# Refining a minibinder against a DUF4124 protein

The target is a DUF4124 domain-containing protein from a Gammaproteobacteria bacterium.

Target sequence, possibly one domain of the protein: MFPAKYLSYLLLILVLSMTSNVYAEFYRWVDNTGTIHYSDSLPPAESQKKQELLNDTGRVVKTIPAPKTVGEIEEVQRLAKLEKLKKQKTEKAEHRDRVLLAMYLTVEDIELVRDERIETVESAIRITMIRKNRFTNKLDELNSSEQRLKANGNNTPSWLTKSRKHYKEQLANVDDILAIKEKEKLVIKKRFAGDINRYLELKDPELAAE

Starting 73-residue minibinder: GSTEVSDFPPIEAFKAFMDFMAERALAAYRSGKQSAEEVREYYQFMIDYAAEYVEPEDARDIREIIERYLAQV

Backbone model:
């Protein structure tokens, strides 16, 4: 019995197993110049067109959509940002509605809170007016002192000039604060008027059913 | 946990406000200005809001406050 005989069969079996045909899928795509390509390898990453994966009989088994252009990507990103902002705005409005319904039983309750907030601002205005009157009186004293010095032929001392400037600046600052506080009252009134209107819409069964 | 809202009041001030508003609602029910159904719905809105937007420990405190008023309706 010869070992070489069996070695020949082993070599033949090995060679037959190495000659297997492998059927693989093929890619079909159109390049930037409009030319149609077929390949058994993956298309280049820069392919700009729709691609089709074909089986070994030429049937399309998968369609790969074209890569988006830079302009298309930018438009998608712009629309996504706009949709996100719209969603955030809607969520803020829905949260505000929940706040109105959780905080107030009636319009009278909303008016009570509005009037309390306006009174707080009016109290601050009253305190600021007391300060204004104090600074006005100080400035009047300094102006009278300067008039007396000038009437006697004396020069105005630098401390008097500095004090007058200081109280003039303080009066200007107080007037700015008062203007801000009056605007705050108008903003409060406008905000609560909007809240009352929205609260009435939410409590109206016909409008709430929309 | 709650989602942080930039204008959300300090929690103890919020609990005091909810207690004050709940007391006013009970008074409105007892005076006949509001129905039991309207006041119970309002209390449920308060409980639900706290459960969603307030830390769980504080939301439980608010629920306990409101449930004491609800029991009187």
């Amino acid at each position: 019995m010869f070992p070489a005989k069996y070695l020949s069969y082993l070599l033949l079996i090995l060679v037959l197993s190495m000659t297997s045909n492998v059927y693989a899928e093929f890619y079909r795509w159109v390049d930037n110049t409009g030319t149609i390509h077929y390949s058994d390898s993956l298309p280049p990453a820069e392919s700009q067109k729709k691609q089709e994966l074909l089986n070994d009989t030429g049937r399309v088994v998968k369609t790969i959509p074209a890569p988006k252009t830079v302009g298309e990507i930018e438009e998608v990103q712009r629309l996504a940002k706009l949709e996100k902002l719209k969603k955030q705005k809607t969520e803020k409005a829905e949260h505000r509605d929940r706040v109105l319904l959780a905080m107030y039983l009636t319009v009278e309750d909303i008016e009570l809170v509005r009037d309390e907030r306006i009174e707080t601002v009016e109290s601050a205005i009253r305190i600021t007016m007391i300060r204004k009157n104090r600074f006005t009186n100080k400035l009047d004293e300094l102006n009278s002192s300067e008039q007396r010095l000038k009437a006697n032929g004396n020069n105005t001392p630098s401390w008097l000039t500095k004090s007058r400037k200081h109280y003039k600046e303080q009066l200007a600052n107080v007037d700015d604060i008062l203007a801000i506080k009056e605007k705050e009252k108008l903003v409060i009134k406008k905000r609560f008027a909007g809240d009352i209107n929205r609260y009435l819409e939410l409590k109206d069964p016909e409008l709430a059913a929309e | 946990g709650s989602t942080e809202v930039s204008d959300f009041p300090p929690i103890e001030a919020f609990k005091a406000f909810m207690d004050f508003m709940a007391e006013r609602a009970l008074a409105a029910y007892r005076s006949g200005k509001q129905s039991a159904e309207e006041v119970r719905e309002y209390y449920q809105f308060m409980i639900d809001y706290a459960a969603e937007y307030v830390e769980p420990e504080d939301a439980r405190d608010i629920r306990e406050i409101i449930e004491r008023y609800l029991a009187q309706v």

The target's site runs from H95 to V113, helical except for a loop at Y104, L105 and T106. The binder meets it mainly with two helices. Throughout, residues numbered 95 and up are the target's, and lower numbers are the binder's.

All structures and binding effects here are computed, not measured. Each variant is made from, and compared with, the best design so far: the incumbent.

## A28->T

With A28->T, predicted binding comes out far weaker than for the starting design. A28, on the binder's first helix, only grazes target L105. The variant has no reliable pose, and that faint contact does not explain the loss.

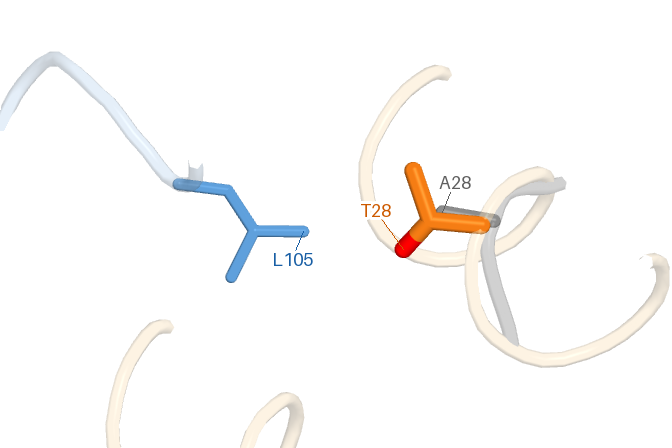
A28->T near target L105, overlaid on the earlier pose, with the old side chain gray, the new one orange and the target blue. Each close-up shows one of several predicted models, with close polar atoms joined by dashes; only those that persist from model to model count as bonds in the text.

## Y42->I

Carrying Y42->I, the modelled complex appears far less stable. On the second helix, Y42 hydrogen-bonds to the backbone of target M103 and lies against M103, Y104 and L105. Isoleucine has neither a flat ring nor a polar group, which may be why no convincing pose emerges.

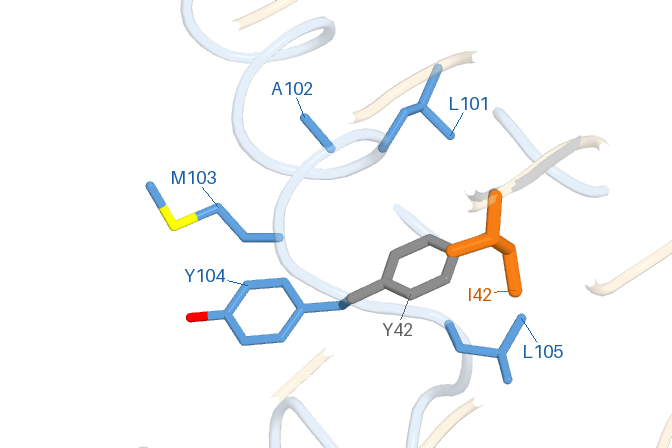
Y42->I overlaid on the earlier pose, beside target L101 through L105.

## F17->L + M21->L + Q34->E

The predicted outcome of F17->L + M21->L + Q34->E is a large loss of binding. On the first helix, F17 covers target M103 and V113, and M21 meets Y104 and D109. In a binder loop, Q34 touches L105. The variant cannot be placed reliably, and no single swap can be blamed.

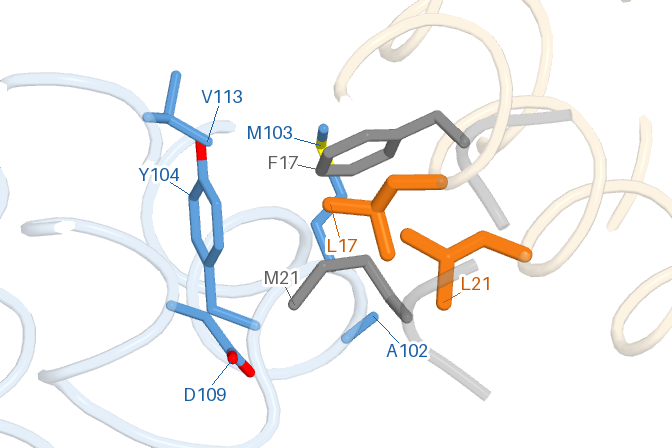
F17->L + M21->L with target A102, M103, Y104, D109 and V113.

## F20->V

With F20->V, computed binding is far weaker, with no dependable pose. F20 rests its ring on target L112 from the first helix, and valine is probably too short to do the same.

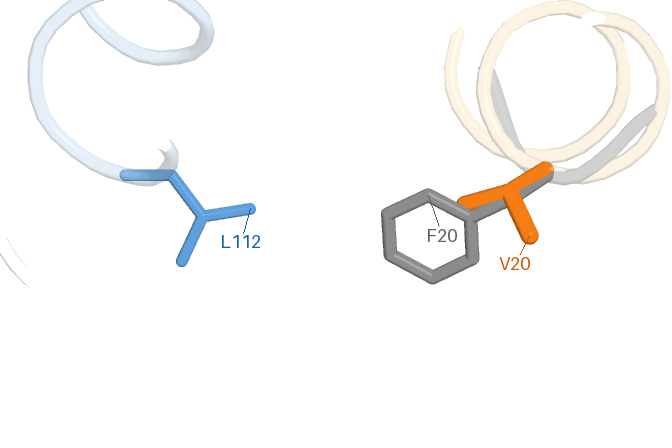
F20->V overlaid on the earlier pose, near target L112.

## M21->R

Carrying M21->R, the complex is predicted to be much less stable, and its pose is uncertain. Arginine could in principle pair with target D109, but methionine also lies against Y104, where a bulky charged group may fit poorly.

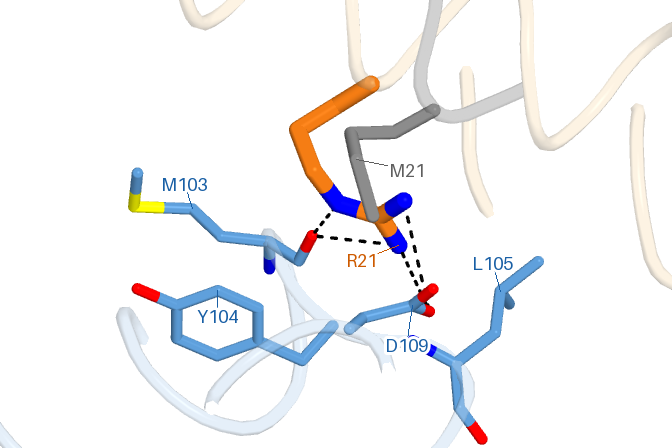
M21->R with target M103, Y104, L105 and D109.

## K33->E

The computed outcome of K33->E is a large loss of binding, without a trustworthy pose. The swap reverses the charge of a loop residue that has no lasting contact with the target, so contacts offer no explanation. The starting design remains the incumbent.

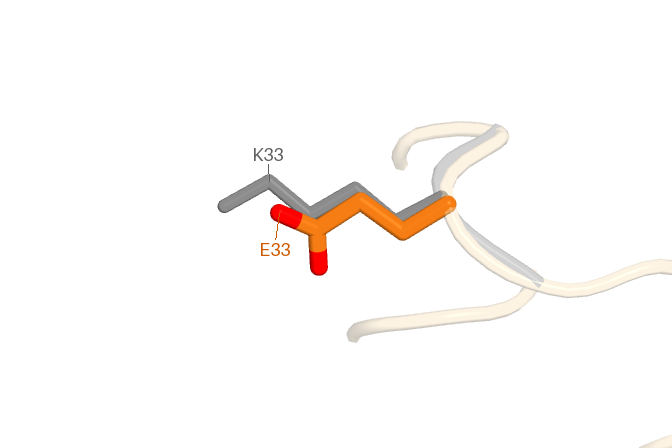
K33->E overlaid on the earlier pose, with no target residue close enough to draw.

## F14->L

With F14->L, predicted binding comes out stronger. Leucine keeps this first-helix position against target M103, and binder M18 and Y49 now reach M103 too. A smaller hydrophobic side chain may let them settle around the methionine. This variant becomes the incumbent.

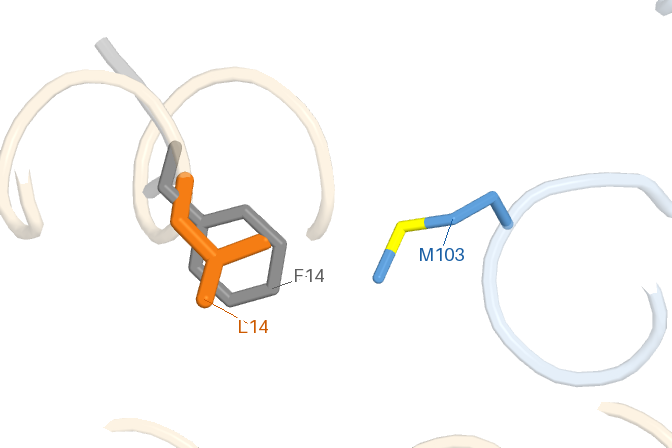
F14->L beside target M103.

## Y42->H

Carrying Y42->H, the modelled complex appears more stable. Histidine gives up tyrosine's hydrogen bond and packing with target M103, keeps Y104 and L105, and adds A102. Elsewhere, binder R24 regains contact with L112, while M46 eases off A102. Given the isoleucine result, a flat, polar ring seems to matter more than that particular hydrogen bond. The swap joins F14->L in the incumbent.

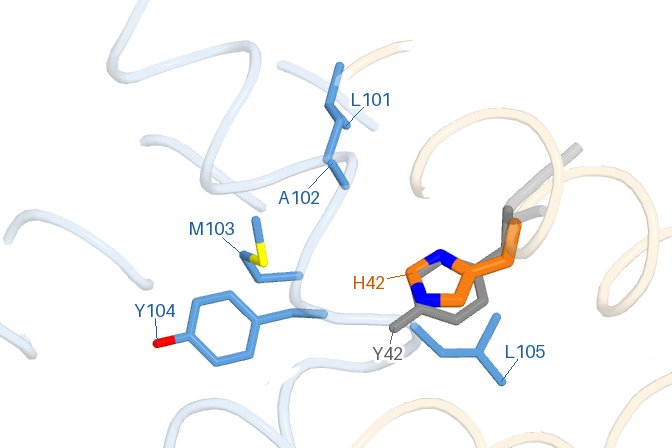
Y42->H beside target L101 through L105.

## Y49->I

The predicted outcome of Y49->I is a loss of binding. From the second helix, Y49 hydrogen-bonds to target H95 and spreads across H95, R98, V99, A102 and M103. Isoleucine retains only R98 and A102, and the binder shifts. Spanning this patch appears to take tyrosine's reach.

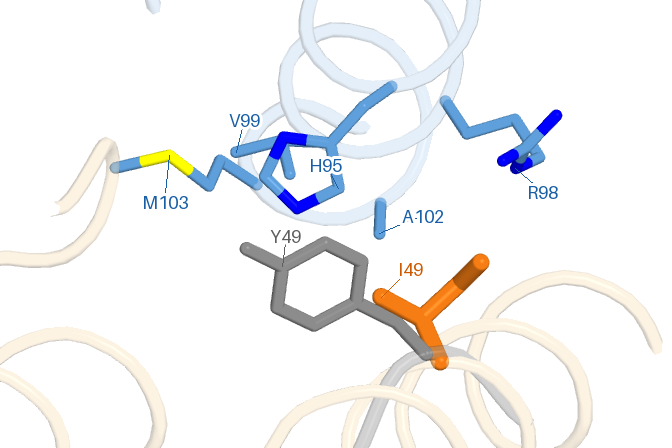
Y49->I with target H95, R98, V99, A102 and M103.

## R24->D

With R24->D, computed binding is far weaker. R24, on the first helix, forms a salt bridge with target D109 and leans on L112. Aspartate instead puts a negative charge near D109, likely turning attraction into repulsion. Binder F17 also loses V113, and F20 loses L112.

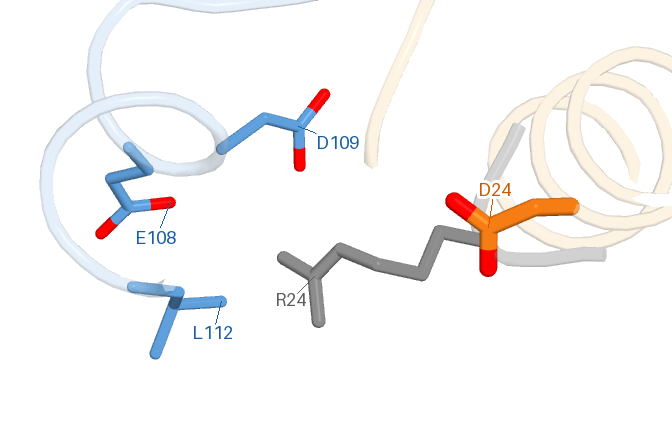
R24->D with target E108, D109 and L112.

## F20->Y

Carrying F20->Y, the modelled complex appears about as stable as the incumbent. The ring still covers target L112, and its new hydroxyl hydrogen-bonds to E116. That bond may only repay the cost of taking both groups away from water. The incumbent keeps F20.

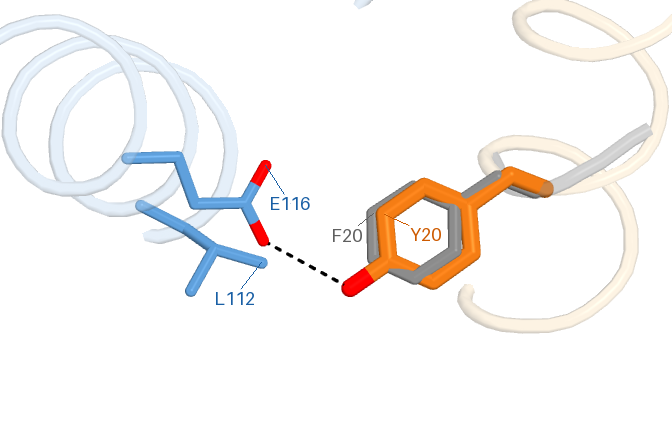
F20->Y with target L112 and E116.

## F20->M + F45->L + M46->L

The outcome of F20->M + F45->L + M46->L is no real change in predicted binding. Position 20 lets go of target L112. On the second helix, where F45 and M46 only brush the target, both leucines meet A102, and L46 also meets M103. Binder H42 trades packing against A102 for a hydrogen bond to its backbone and picks up M103, which L14 loses. Gains and losses may cancel, and none of the swaps is kept.

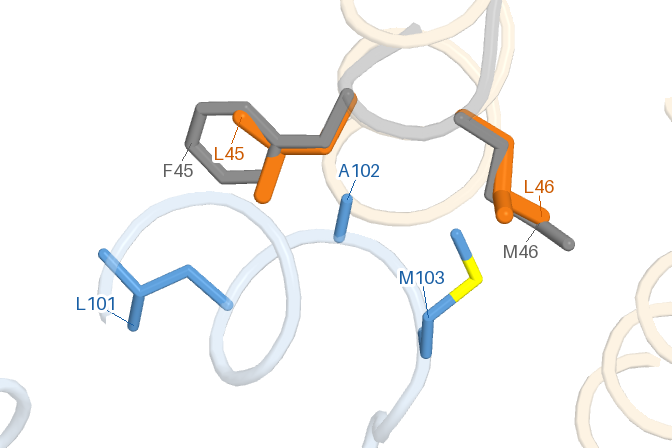
F45->L + M46->L with target L101, A102 and M103.

## F17->L + F20->V + Y53->D

With F17->L + F20->V + Y53->D, predicted binding comes out weaker. L17 holds target M103 but drops Y104 and V113, and V20 falls short of L112. On the second helix, D53 exchanges tyrosine's packing against H95 and R98 for a salt bridge to R98, while binder E52 loses its own and the pose shifts. Removing these rings plausibly costs too much packing, though their effects cannot be separated.

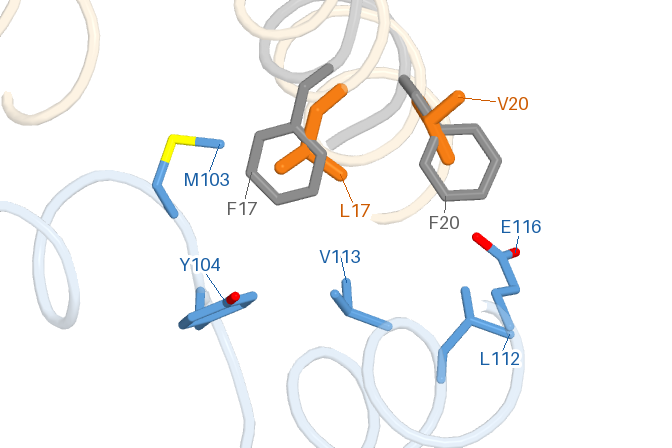
F17->L + F20->V with target M103, Y104, L112, V113 and E116.

## F17->H

Carrying F17->H, the complex is predicted to be less stable. Histidine stays against target M103 and hydrogen-bonds to its backbone, but loses Y104 and V113. This largely nonpolar patch seems to prefer phenylalanine's broader, greasier ring.

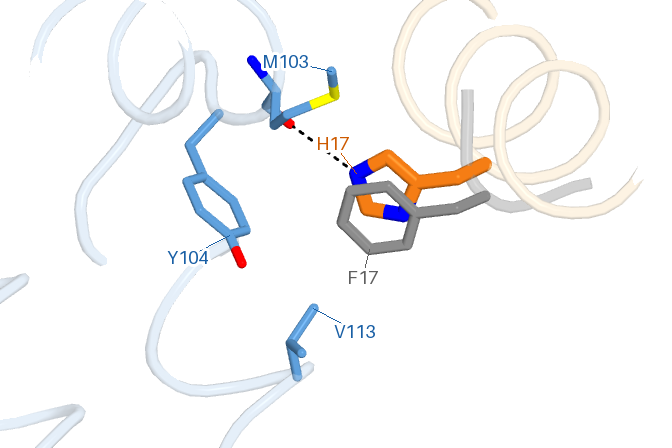
F17->H with target M103, Y104 and V113.

## M46->V

The computed outcome of M46->V is a loss of binding. Valine sits against target A102, which methionine only skims, and binder F45 gains that contact too. However, L14 loses M103, H42 loses Y104, and Y49 loses its packing against H95. Valine branches close to the backbone and may unsettle the helix or its neighbours.

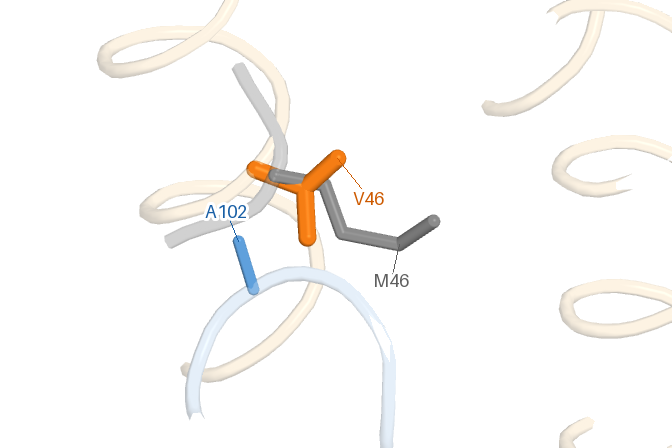
M46->V beside target A102.

## A28->T + Q34->V + E52->D

With A28->T + Q34->V + E52->D, predicted binding comes out stronger. T28 now rests against target L105, and V34 keeps glutamine's contact there with a nonpolar side chain. On the second helix, the shorter D52 preserves the salt bridge to R98. The pose shifts, binder D48 gains a backbone hydrogen bond with R98, and L14 leaves M103.

A snugger fit around L105 and R98 may be responsible, but no swap can take sole credit. A28->T alone hurts the starting design, so its effect seems to depend on its surroundings. All three swaps enter the incumbent.

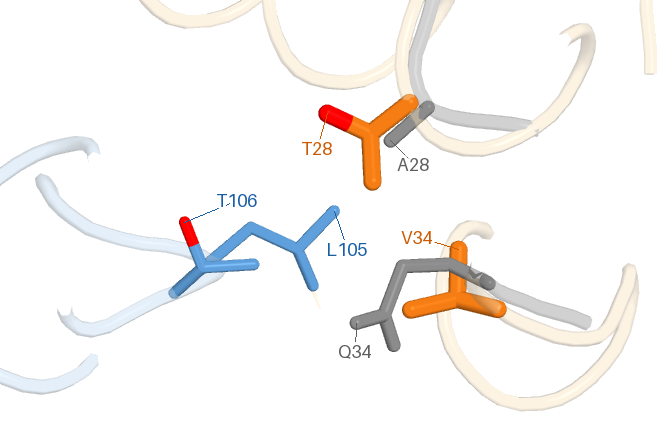
A28->T + Q34->V near target L105 and T106, with the old binder overlaid on the new pose.

## R24->Y + A25->K + Y53->F

Carrying R24->Y + A25->K + Y53->F, the modelled complex appears far less stable and has no reliable pose. Tyrosine cannot replace R24's salt bridge to target D109, lysine brings bulk and charge where A25 meets L105, and F53 lacks the hydroxyl of the ring beside H95 and R98. The missing salt bridge is a plausible cause, though the other swaps may contribute.

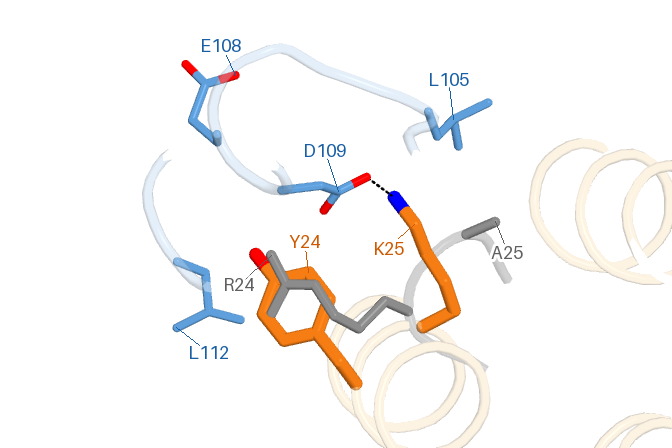
R24->Y + A25->K with target L105, E108, D109 and L112.

## F45->L

The predicted outcome of F45->L is essentially unchanged binding. Leucine touches target L101 as phenylalanine does, and binder H42 gains a hydrogen bond to the backbone of A102. Either hydrophobic side chain seems adequate, and the incumbent keeps F45.

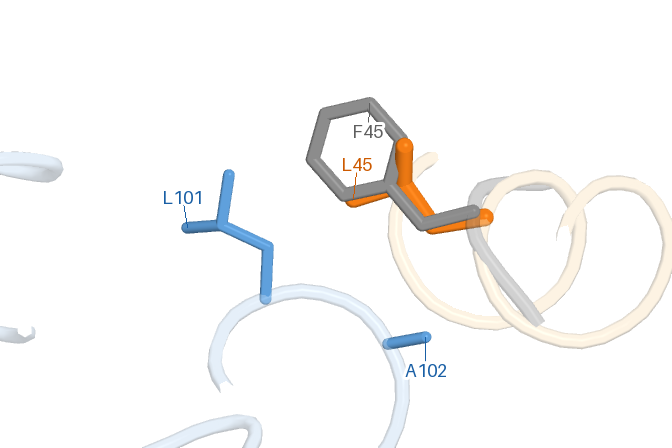
F45->L with target L101 and A102.

## What this target wants

The best design carries F14->L + A28->T + Q34->V + Y42->H + E52->D. It is predicted to bind far better than the start, with a confidently modelled interface.

Final sequence: GSTEVSDFPPIEALKAFMDFMAERALATYRSGKVSAEEVREHYQFMIDYAADYVEPEDARDIREIIERYLAQV

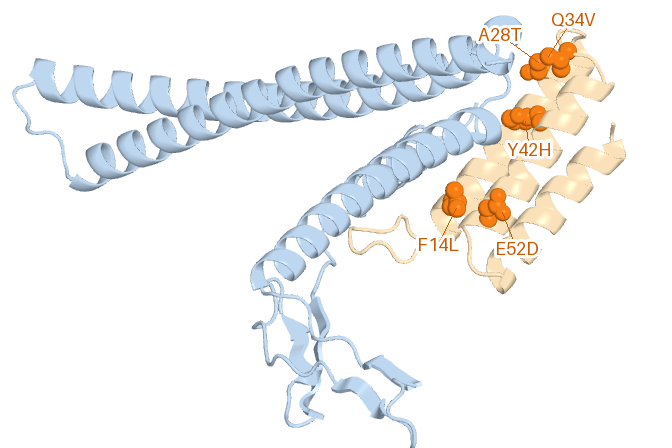
The final complex, with the target pale blue, the binder pale orange and side chains that differ from the start as orange spheres.

On the binder's first helix, the predictions favor phenylalanine at 17 against target M103 and V113, phenylalanine or tyrosine at 20 over L112, methionine at 21 against Y104, and arginine at 24 paired with D109. Leucine is preferred to phenylalanine at 14. Compact A25, T28 and V34 surround target L105, although the support for T28 and V34 comes only as a package with D52.

On the second helix, they favor a polar ring at 42, with histidine best among those tried, tyrosine at 49 reaching from target H95 to M103, and an acid at 52 facing R98. Y53 adds packing against H95 and R98, and position 45 accepts phenylalanine or leucine.

The predictions argue against valine at 20 or 46, isoleucine at 42 or 49, histidine at 17, arginine at 21, an acid facing target D109 and, for unclear reasons, glutamate at 33. An extra hydrogen bond is no guarantee of better predicted binding here, especially when it costs hydrophobic contact.